A threonine lay at the hub of this site, on a helix of a MerR family transcriptional regulator from Limosilactobacillus, with three binder side chains closing around it. The binder was an 80-residue miniprotein, and the target sequence may represent just one domain of the regulator. All structures and binding effects described here were computed, and only experiment could confirm them.

Target sequence: MLTSGQLAQRCHTSIRTVQYYDQKGLLHAKRSHSNRREYDKKDLLRLQQILTYRKLGFKLNDIQKLMDHDQSAQILSSLIDKQIRYKNNFTKSNHSLKG

Starting binder: SPLPFLIELLKALYEKARKRGDPEYFVDAVEIILDQWGKFLSKDDIKKIADVFKDKDDEPSKAALKILDAVLDEKDEDDQ

Computed backbone of the complex, before any changes:
């Protein structure tokens, strides 16, 4: 079992990031006998997955949807499509502003 | 093991890059993923990821294999 600090250290992130994702419901801490938040190996993997999606440019709400649906390949593909569609829409919007 | 997650993610990113003709998108994603996960992956894990793209004969797969080979070389030097 890992504390919030140990989890953050293992994932090369901050304790505030761990606390933020726990507050948002993306992480689900367990409780020790002393009622401290503790995390296991599944939580470590989950945090690393969240951080990966964030670095790839996924928005937090989209990551929540993906994690709530067991990271289904169908939802993942849809979210990747959304990123490219946004890029195209931005290019189109920029052109309109010039005109 | 993070391997099933990473393989499925990389396959999804590859398919999108291939359909859009955007190999740079896939290469950037591979670099991001390996920068984050490289210390958690064994040499055998890296080789298993490379096997997914080894028999593909397109620009993004060739670029990804070069990045994976570089990570393998780095792990040989970091083995302490």
């Amino acid at each position: 079992m890992l504390t919030s600090g140990q989890l953050a250290q293992r994932c090369h992130t901050s304790i505030r990031t761990v606390q933020y994702y726990d507050q948002k419901g993306l992480l689900h801490a367990k409780r020790s006998h002393s009622n401290r938040r503790e995390y296991d190996k599944k939580d470590l993997l989950r945090l690393q997955q969240i951080l990966t999606y964030r670095k790839l440019g996924f928005k937090l709400n989209d990551i929540q949807k993906l994690m709530d649906h067991d990271q289904s390949a169908q939802i993942l593909s849809s979210l990747i499509d959304k990123q490219i569609r946004y890029k195209n829409n931005f290019t189109k919007s920029n052109h309109s502003l010039k005109g | 093991s993070p391997l099933p997650f990473l393989i499925e993610l990389l396959k999804a990113l590859y398919e999108k890059a291939r359909k859009r003709g955007d190999p740079e998108y896939f290469v950037d994603a591979v670099e991001i993923i390996l920068d984050q996960w490289g210390k958690f992956l064994s040499k055998d894990d890296i080789k298993k990821i490379a096997d997914v793209f080894k028999d593909k004969d397109d620009e993004p797969s060739k670029a990804a294999l070069k990045i994976l080979d570089a990570v393998l070389d780095e792990k040989d030097e970091d083995d302490q």

That threonine, T52, was met by the binder's F5 from helix 1 and by Q36 and W37 from helix 2. Binder helix 1 continued across the target's L56, L76, I80 and I84, a hydrophobic strip bordered by polar residues. Each variant carried one new mutation and was compared with the working design, the best so far, which initially was the starting binder.

F5T, near the beginning of binder helix 1, gave a large predicted loss. The phenylalanine had rested against the target's Q49, T52, Y53 and Q71, whereas the threonine variant could not be placed reliably on the target. A short, partly polar side chain probably could not cover the surface that the ring had.

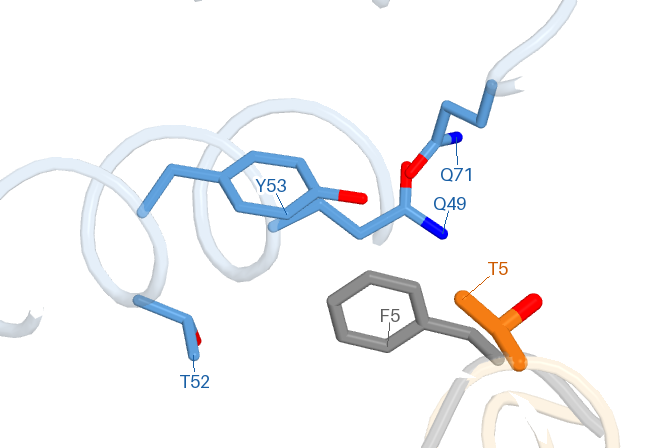
F5T laid onto the earlier pose beside target Q49, T52, Y53 and Q71, with the old side chain gray, the new one orange and target residues blue. Only one of the repeated predictions is pictured each time, with dashes for its possible hydrogen bonds; the text goes by what most predictions agree on, which may be fewer bonds.

P2L, at the tip of the same helix, was far inferior by the score. The proline had only grazed the target's L45, yet with leucine no convincing complex emerged. So slight a contact did not explain the result, although proline often suits a helix's first turn and may have helped shape it.

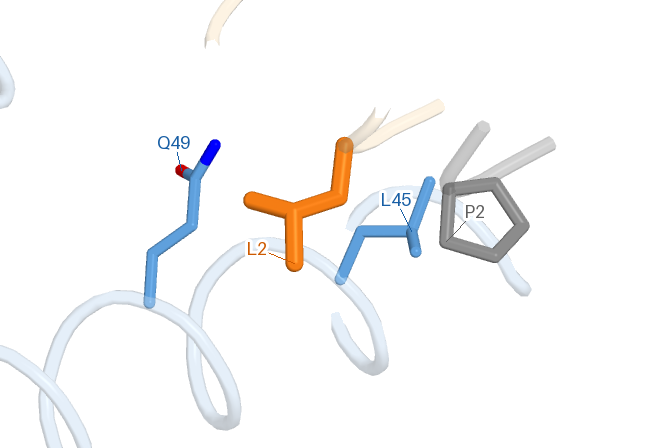
P2L near target L45 and Q49.

I33L, in binder helix 2, was predicted to be strongly deleterious. The isoleucine had been in marginal contact with the target's T52 and L56, and the leucine variant had no dependable binding mode. The two residues are equal in size but branch at different carbons, so shape presumably mattered, perhaps for packing within the binder.

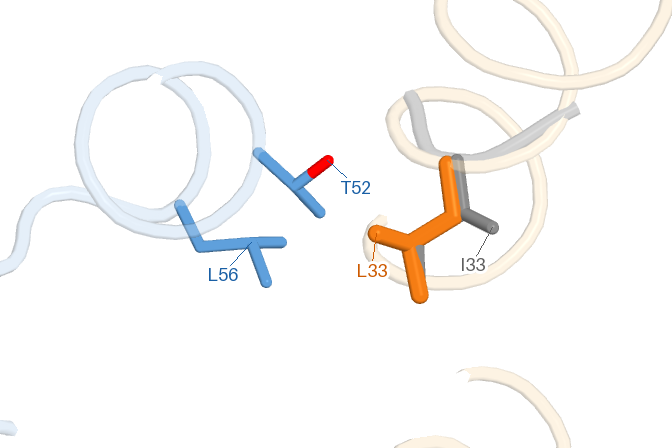
I33L superimposed on the earlier pose, with target T52 and L56.

For Q36M, a turn further along helix 2, the predicted effect was strongly negative. The glutamine had lain against the target's L51 and T52 and hydrogen-bonded to both T52 and the backbone of Q48. With methionine, the binder's placement became uncertain. Methionine offers similar reach without the amide, which suggested that a greasy side chain was a poor match for these polar groups.

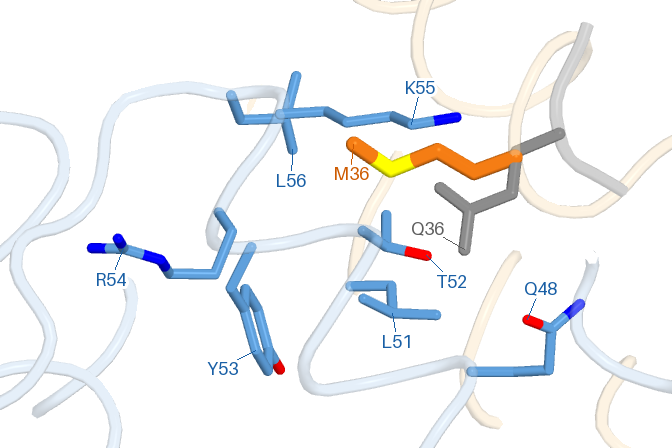
Q36M on the earlier pose, among target Q48, L51, T52, K55 and L56.

K16E, in binder helix 1, produced a large predicted loss. The lysine had stretched over the target's I80 and I84 and formed a salt bridge with D81, while the glutamate variant yielded no trustworthy pose. Reversing the charge would set one carboxylate against another, the likeliest source of the loss.

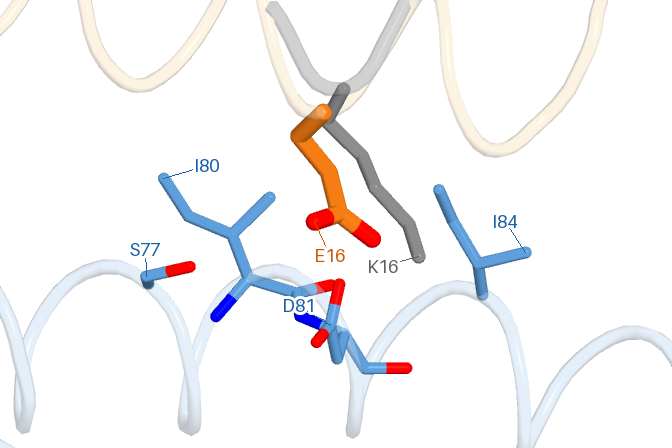
K16E overlaid on the earlier pose, facing target S77, I80, D81 and I84.

L13Y, one turn earlier, was predicted to be highly deleterious. The leucine had sat against the target's I80, and with tyrosine there was no well-defined complex to inspect. A larger, rigid ring tipped with a hydroxyl may have been too much to fit against this hydrophobic patch.

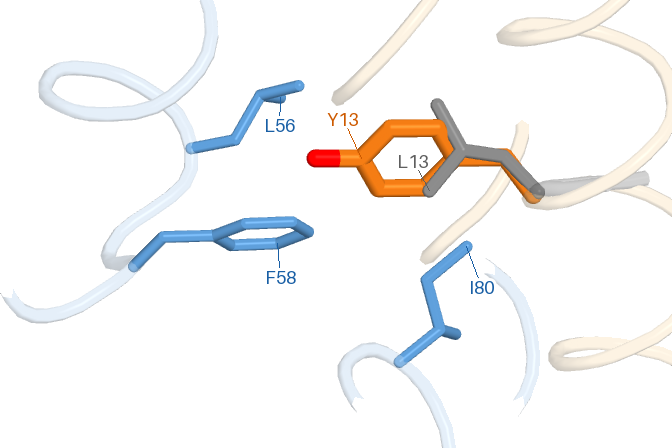
L13Y placed on the earlier pose near target L56, F58 and I80.

F5S returned to the beginning of helix 1 and was far inferior by the score. In place of the ring's contacts with the target's Q49, T52, Y53 and Q71, there was again no credible pose. Serine and threonine thus agreed, pointing to a need for bulk or nonpolar surface here. The starting binder remained the working design.

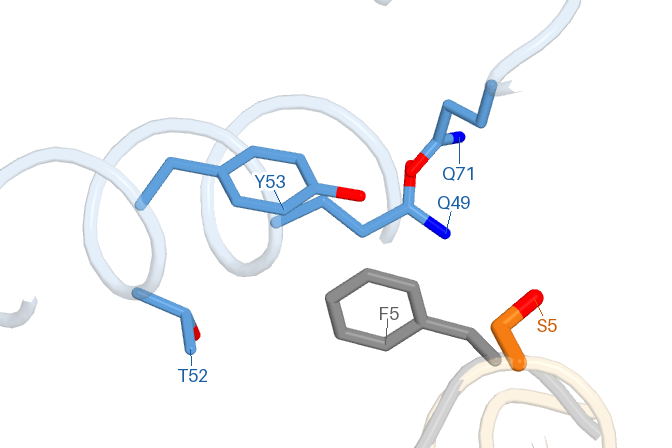
F5S laid onto the earlier pose, with target Q49, T52, Y53 and Q71.

R20H, at the far end of binder helix 1, brought a predicted gain. The arginine had simply leaned on the target's I84. Histidine kept that contact, added one with R85 and hydrogen-bonded to D81, while the binder's Y25 gained packing against the target's Q83. The compact ring apparently suited a spot with both a hydrophobic surface and a carboxylate, and removing a positive charge near R85 may also have helped. This variant became the working design.

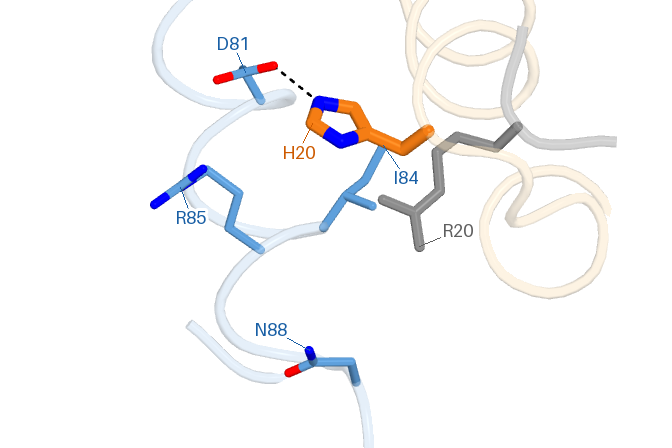
R20H beside target D81, I84, R85 and N88.

A12V, in the middle of helix 1, was predicted to be neutral. Alanine had touched only the target's L76, and valine reached S77 and I80 as well. The added contact may have been offset by valine's weaker preference for a helix. Alanine was retained.

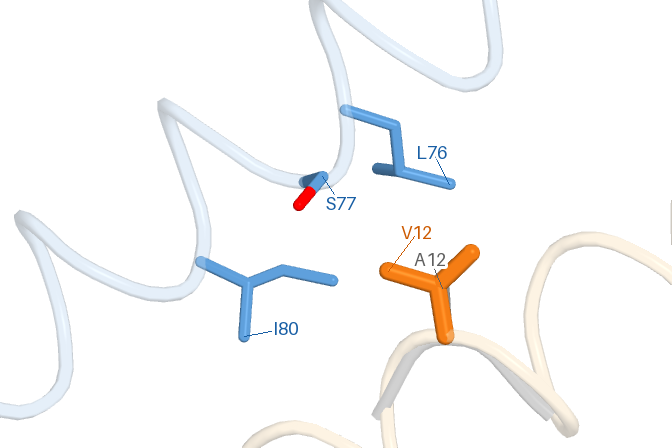
A12V against target L76, S77 and I80.

D28T, in binder helix 2, left the score essentially unchanged. Neither aspartate nor threonine made a lasting contact with the target, so the lost charge had no evident partner to miss. The mutation was not carried forward.

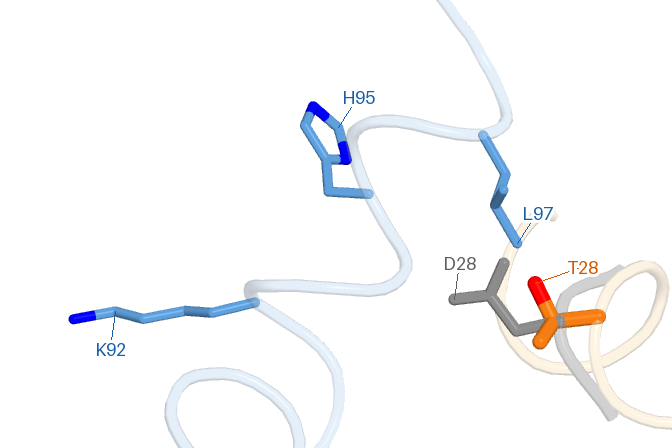
D28T with target K92, H95 and L97.

For Y25Q, early in helix 2, the predicted effect was negative. The tyrosine had covered the target's I80, Q83 and I84 and hydrogen-bonded to Q83. Glutamine merely brushed I84, K87 and N88, and the salt bridge between the binder's loop residue D22 and the target's K87 disappeared too. Although glutamine can form hydrogen bonds, it seemed unable to replace a broad ring lying across two isoleucines. The working design kept its tyrosine.

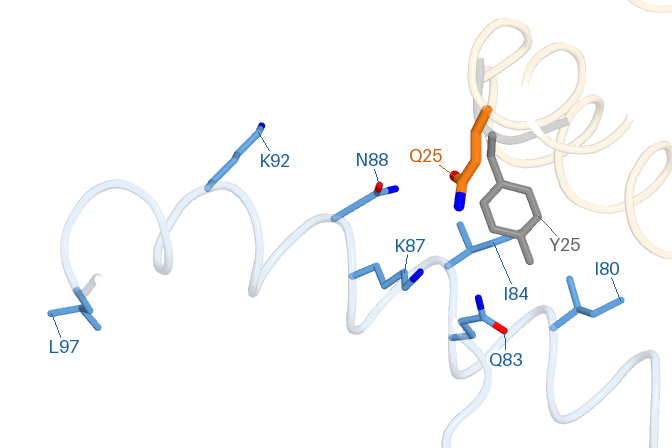
Y25Q near target I80, Q83, I84, K87 and N88.

E31Q, in the middle of helix 2, gave neither a predicted gain nor a loss. The position had no persistent target contact as an acid or as an amide, consistent with its charge mattering little to the interface. Glutamate stayed.

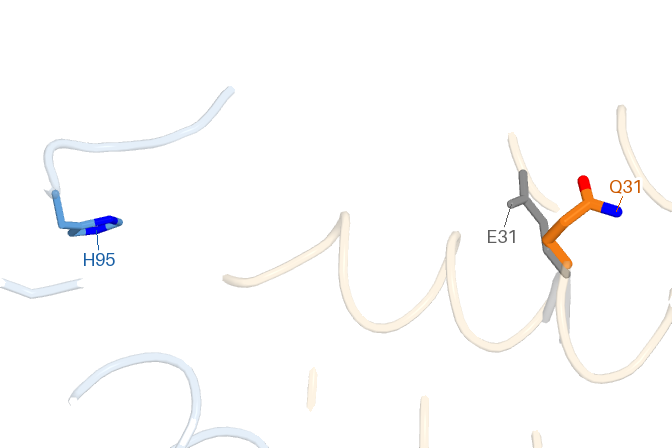
E31Q with target H95.

E8K, in binder helix 1, was superior by the score. The glutamate had held no stable contact with the target, whereas lysine hydrogen-bonded to the backbone of the target's loop residue Q71 and lay against A73. Its amine can donate to a backbone carbonyl, as a carboxylate cannot, and a positive charge may also have been more comfortable near the target's D70. The mutation joined R20H in the working design.

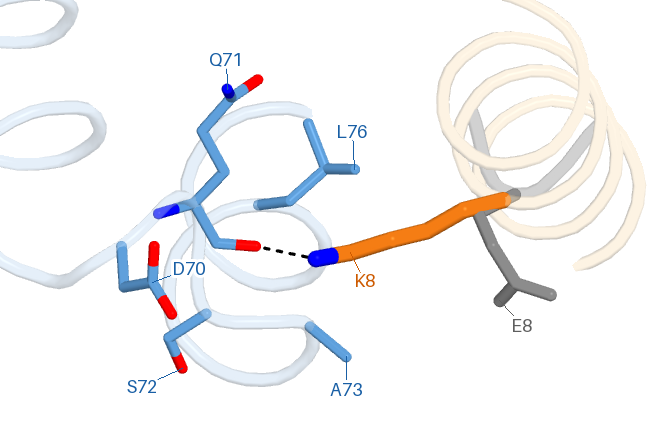
E8K beside target D70, Q71, S72, A73 and L76.

A12I, a turn along from that lysine, had a neutral predicted effect. Isoleucine extended alanine's contact with the target's L76 to A73, S77 and I80. As with valine, there was room for a larger branched side chain, but touching more of the target brought no clear predicted benefit. The working design was left as it was.

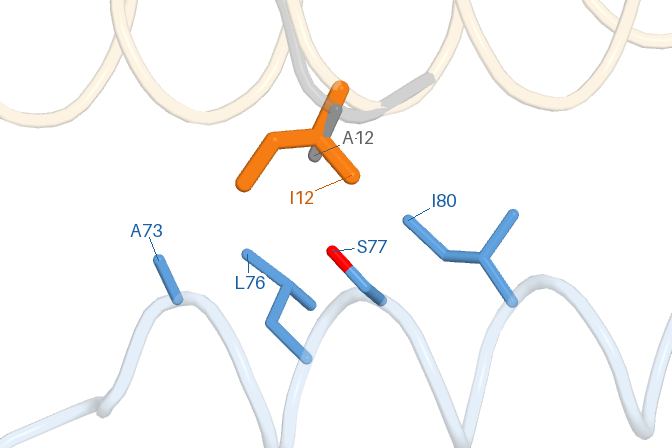
A12I against target A73, L76, S77 and I80.

L41I, in the binder loop after helix 2, was about equal by the score. Neither isomer engaged the target consistently, which probably accounted for the indifference. The binder's Q36 picked up a hydrogen bond to the target's Q48, without an appreciable change in the prediction, and the mutation was not adopted.

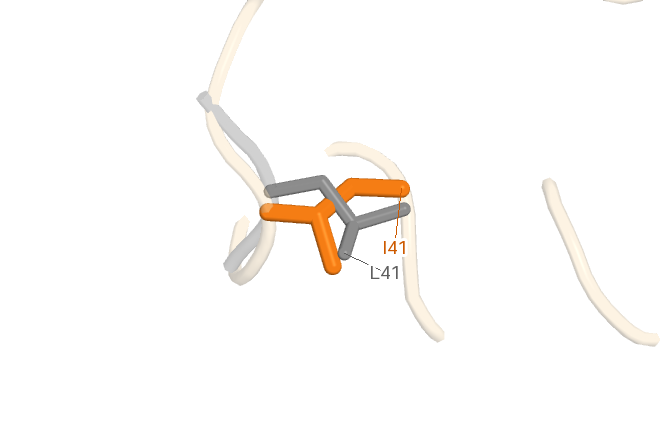
L41I, with no target residue close enough to be drawn.

I33V, in helix 2, was predicted to be neutral. Isoleucine in the working design rested on the target's L56, and so did valine. Nearby, the binder's Q36 exchanged its hydrogen bonds to T52 and the Q48 backbone for one from its own backbone to Q48. The binder's F5 lost contact with T52, while W37 gained contact with Q49, so some rearrangement around T52 was tolerated. Valine shares isoleucine's branch at the beta carbon, which may be why it fared better than leucine, though leucine was tried on an earlier working design. Isoleucine was kept.

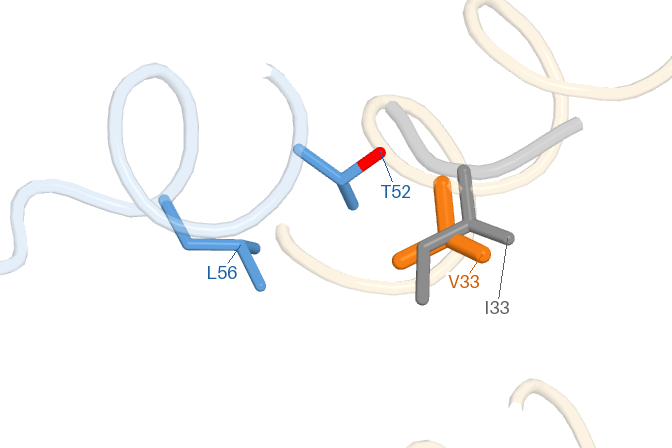
I33V next to target T52 and L56.

The best design overall therefore carried R20H and E8K. It was far superior to the starting binder by the score, and its interface was predicted with confidence.

Final binder: SPLPFLIKLLKALYEKARKHGDPEYFVDAVEIILDQWGKFLSKDDIKKIADVFKDKDDEPSKAALKILDAVLDEKDEDDQ

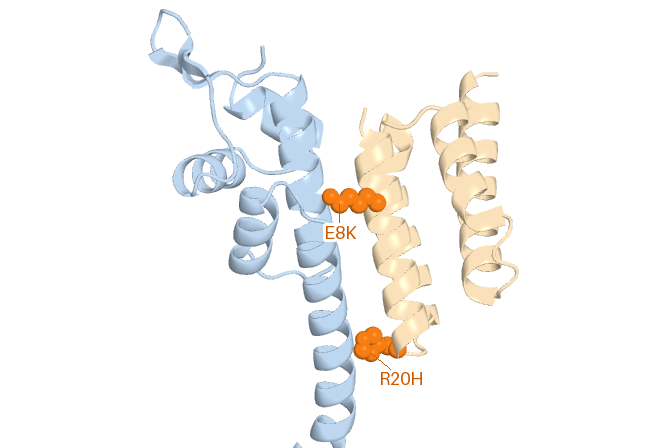
The final complex, with the target pale blue, the binder pale orange and the side chains that differ from the start as orange spheres.

Taken together, the predictions favored a binder that covered the target's nonpolar surface with well-fitted side chains and met the polar groups along its border. Around the target's T52, that meant the aromatic F5 against Y53 and the amide of Q36 near Q48. Along the target's hydrophobic strip, it meant a beta-branched residue at binder position 33 against L56, leucine at 13 against I80, and the ring of Y25 across I80 and I84. At the border, the preferred binder residues were K16 and H20 for the target's D81, and K8 for the backbone of Q71. The binder's L9, D22, I32, W37 and K39 also contacted the target in the final model, but were never varied.

The predictions argued against small polar residues at binder position 5, glutamine at 25, methionine at 36, an acid facing the target's D81, tyrosine at 13, leucine at 33 and leucine in place of P2. Binder positions 12, 28, 31 and 41 tolerated the substitutions tried, and extra hydrophobic contact at 12 earned nothing measurable in the models. The predicted gains came instead from giving the target's polar border new hydrogen-bonding partners while keeping the central packing intact.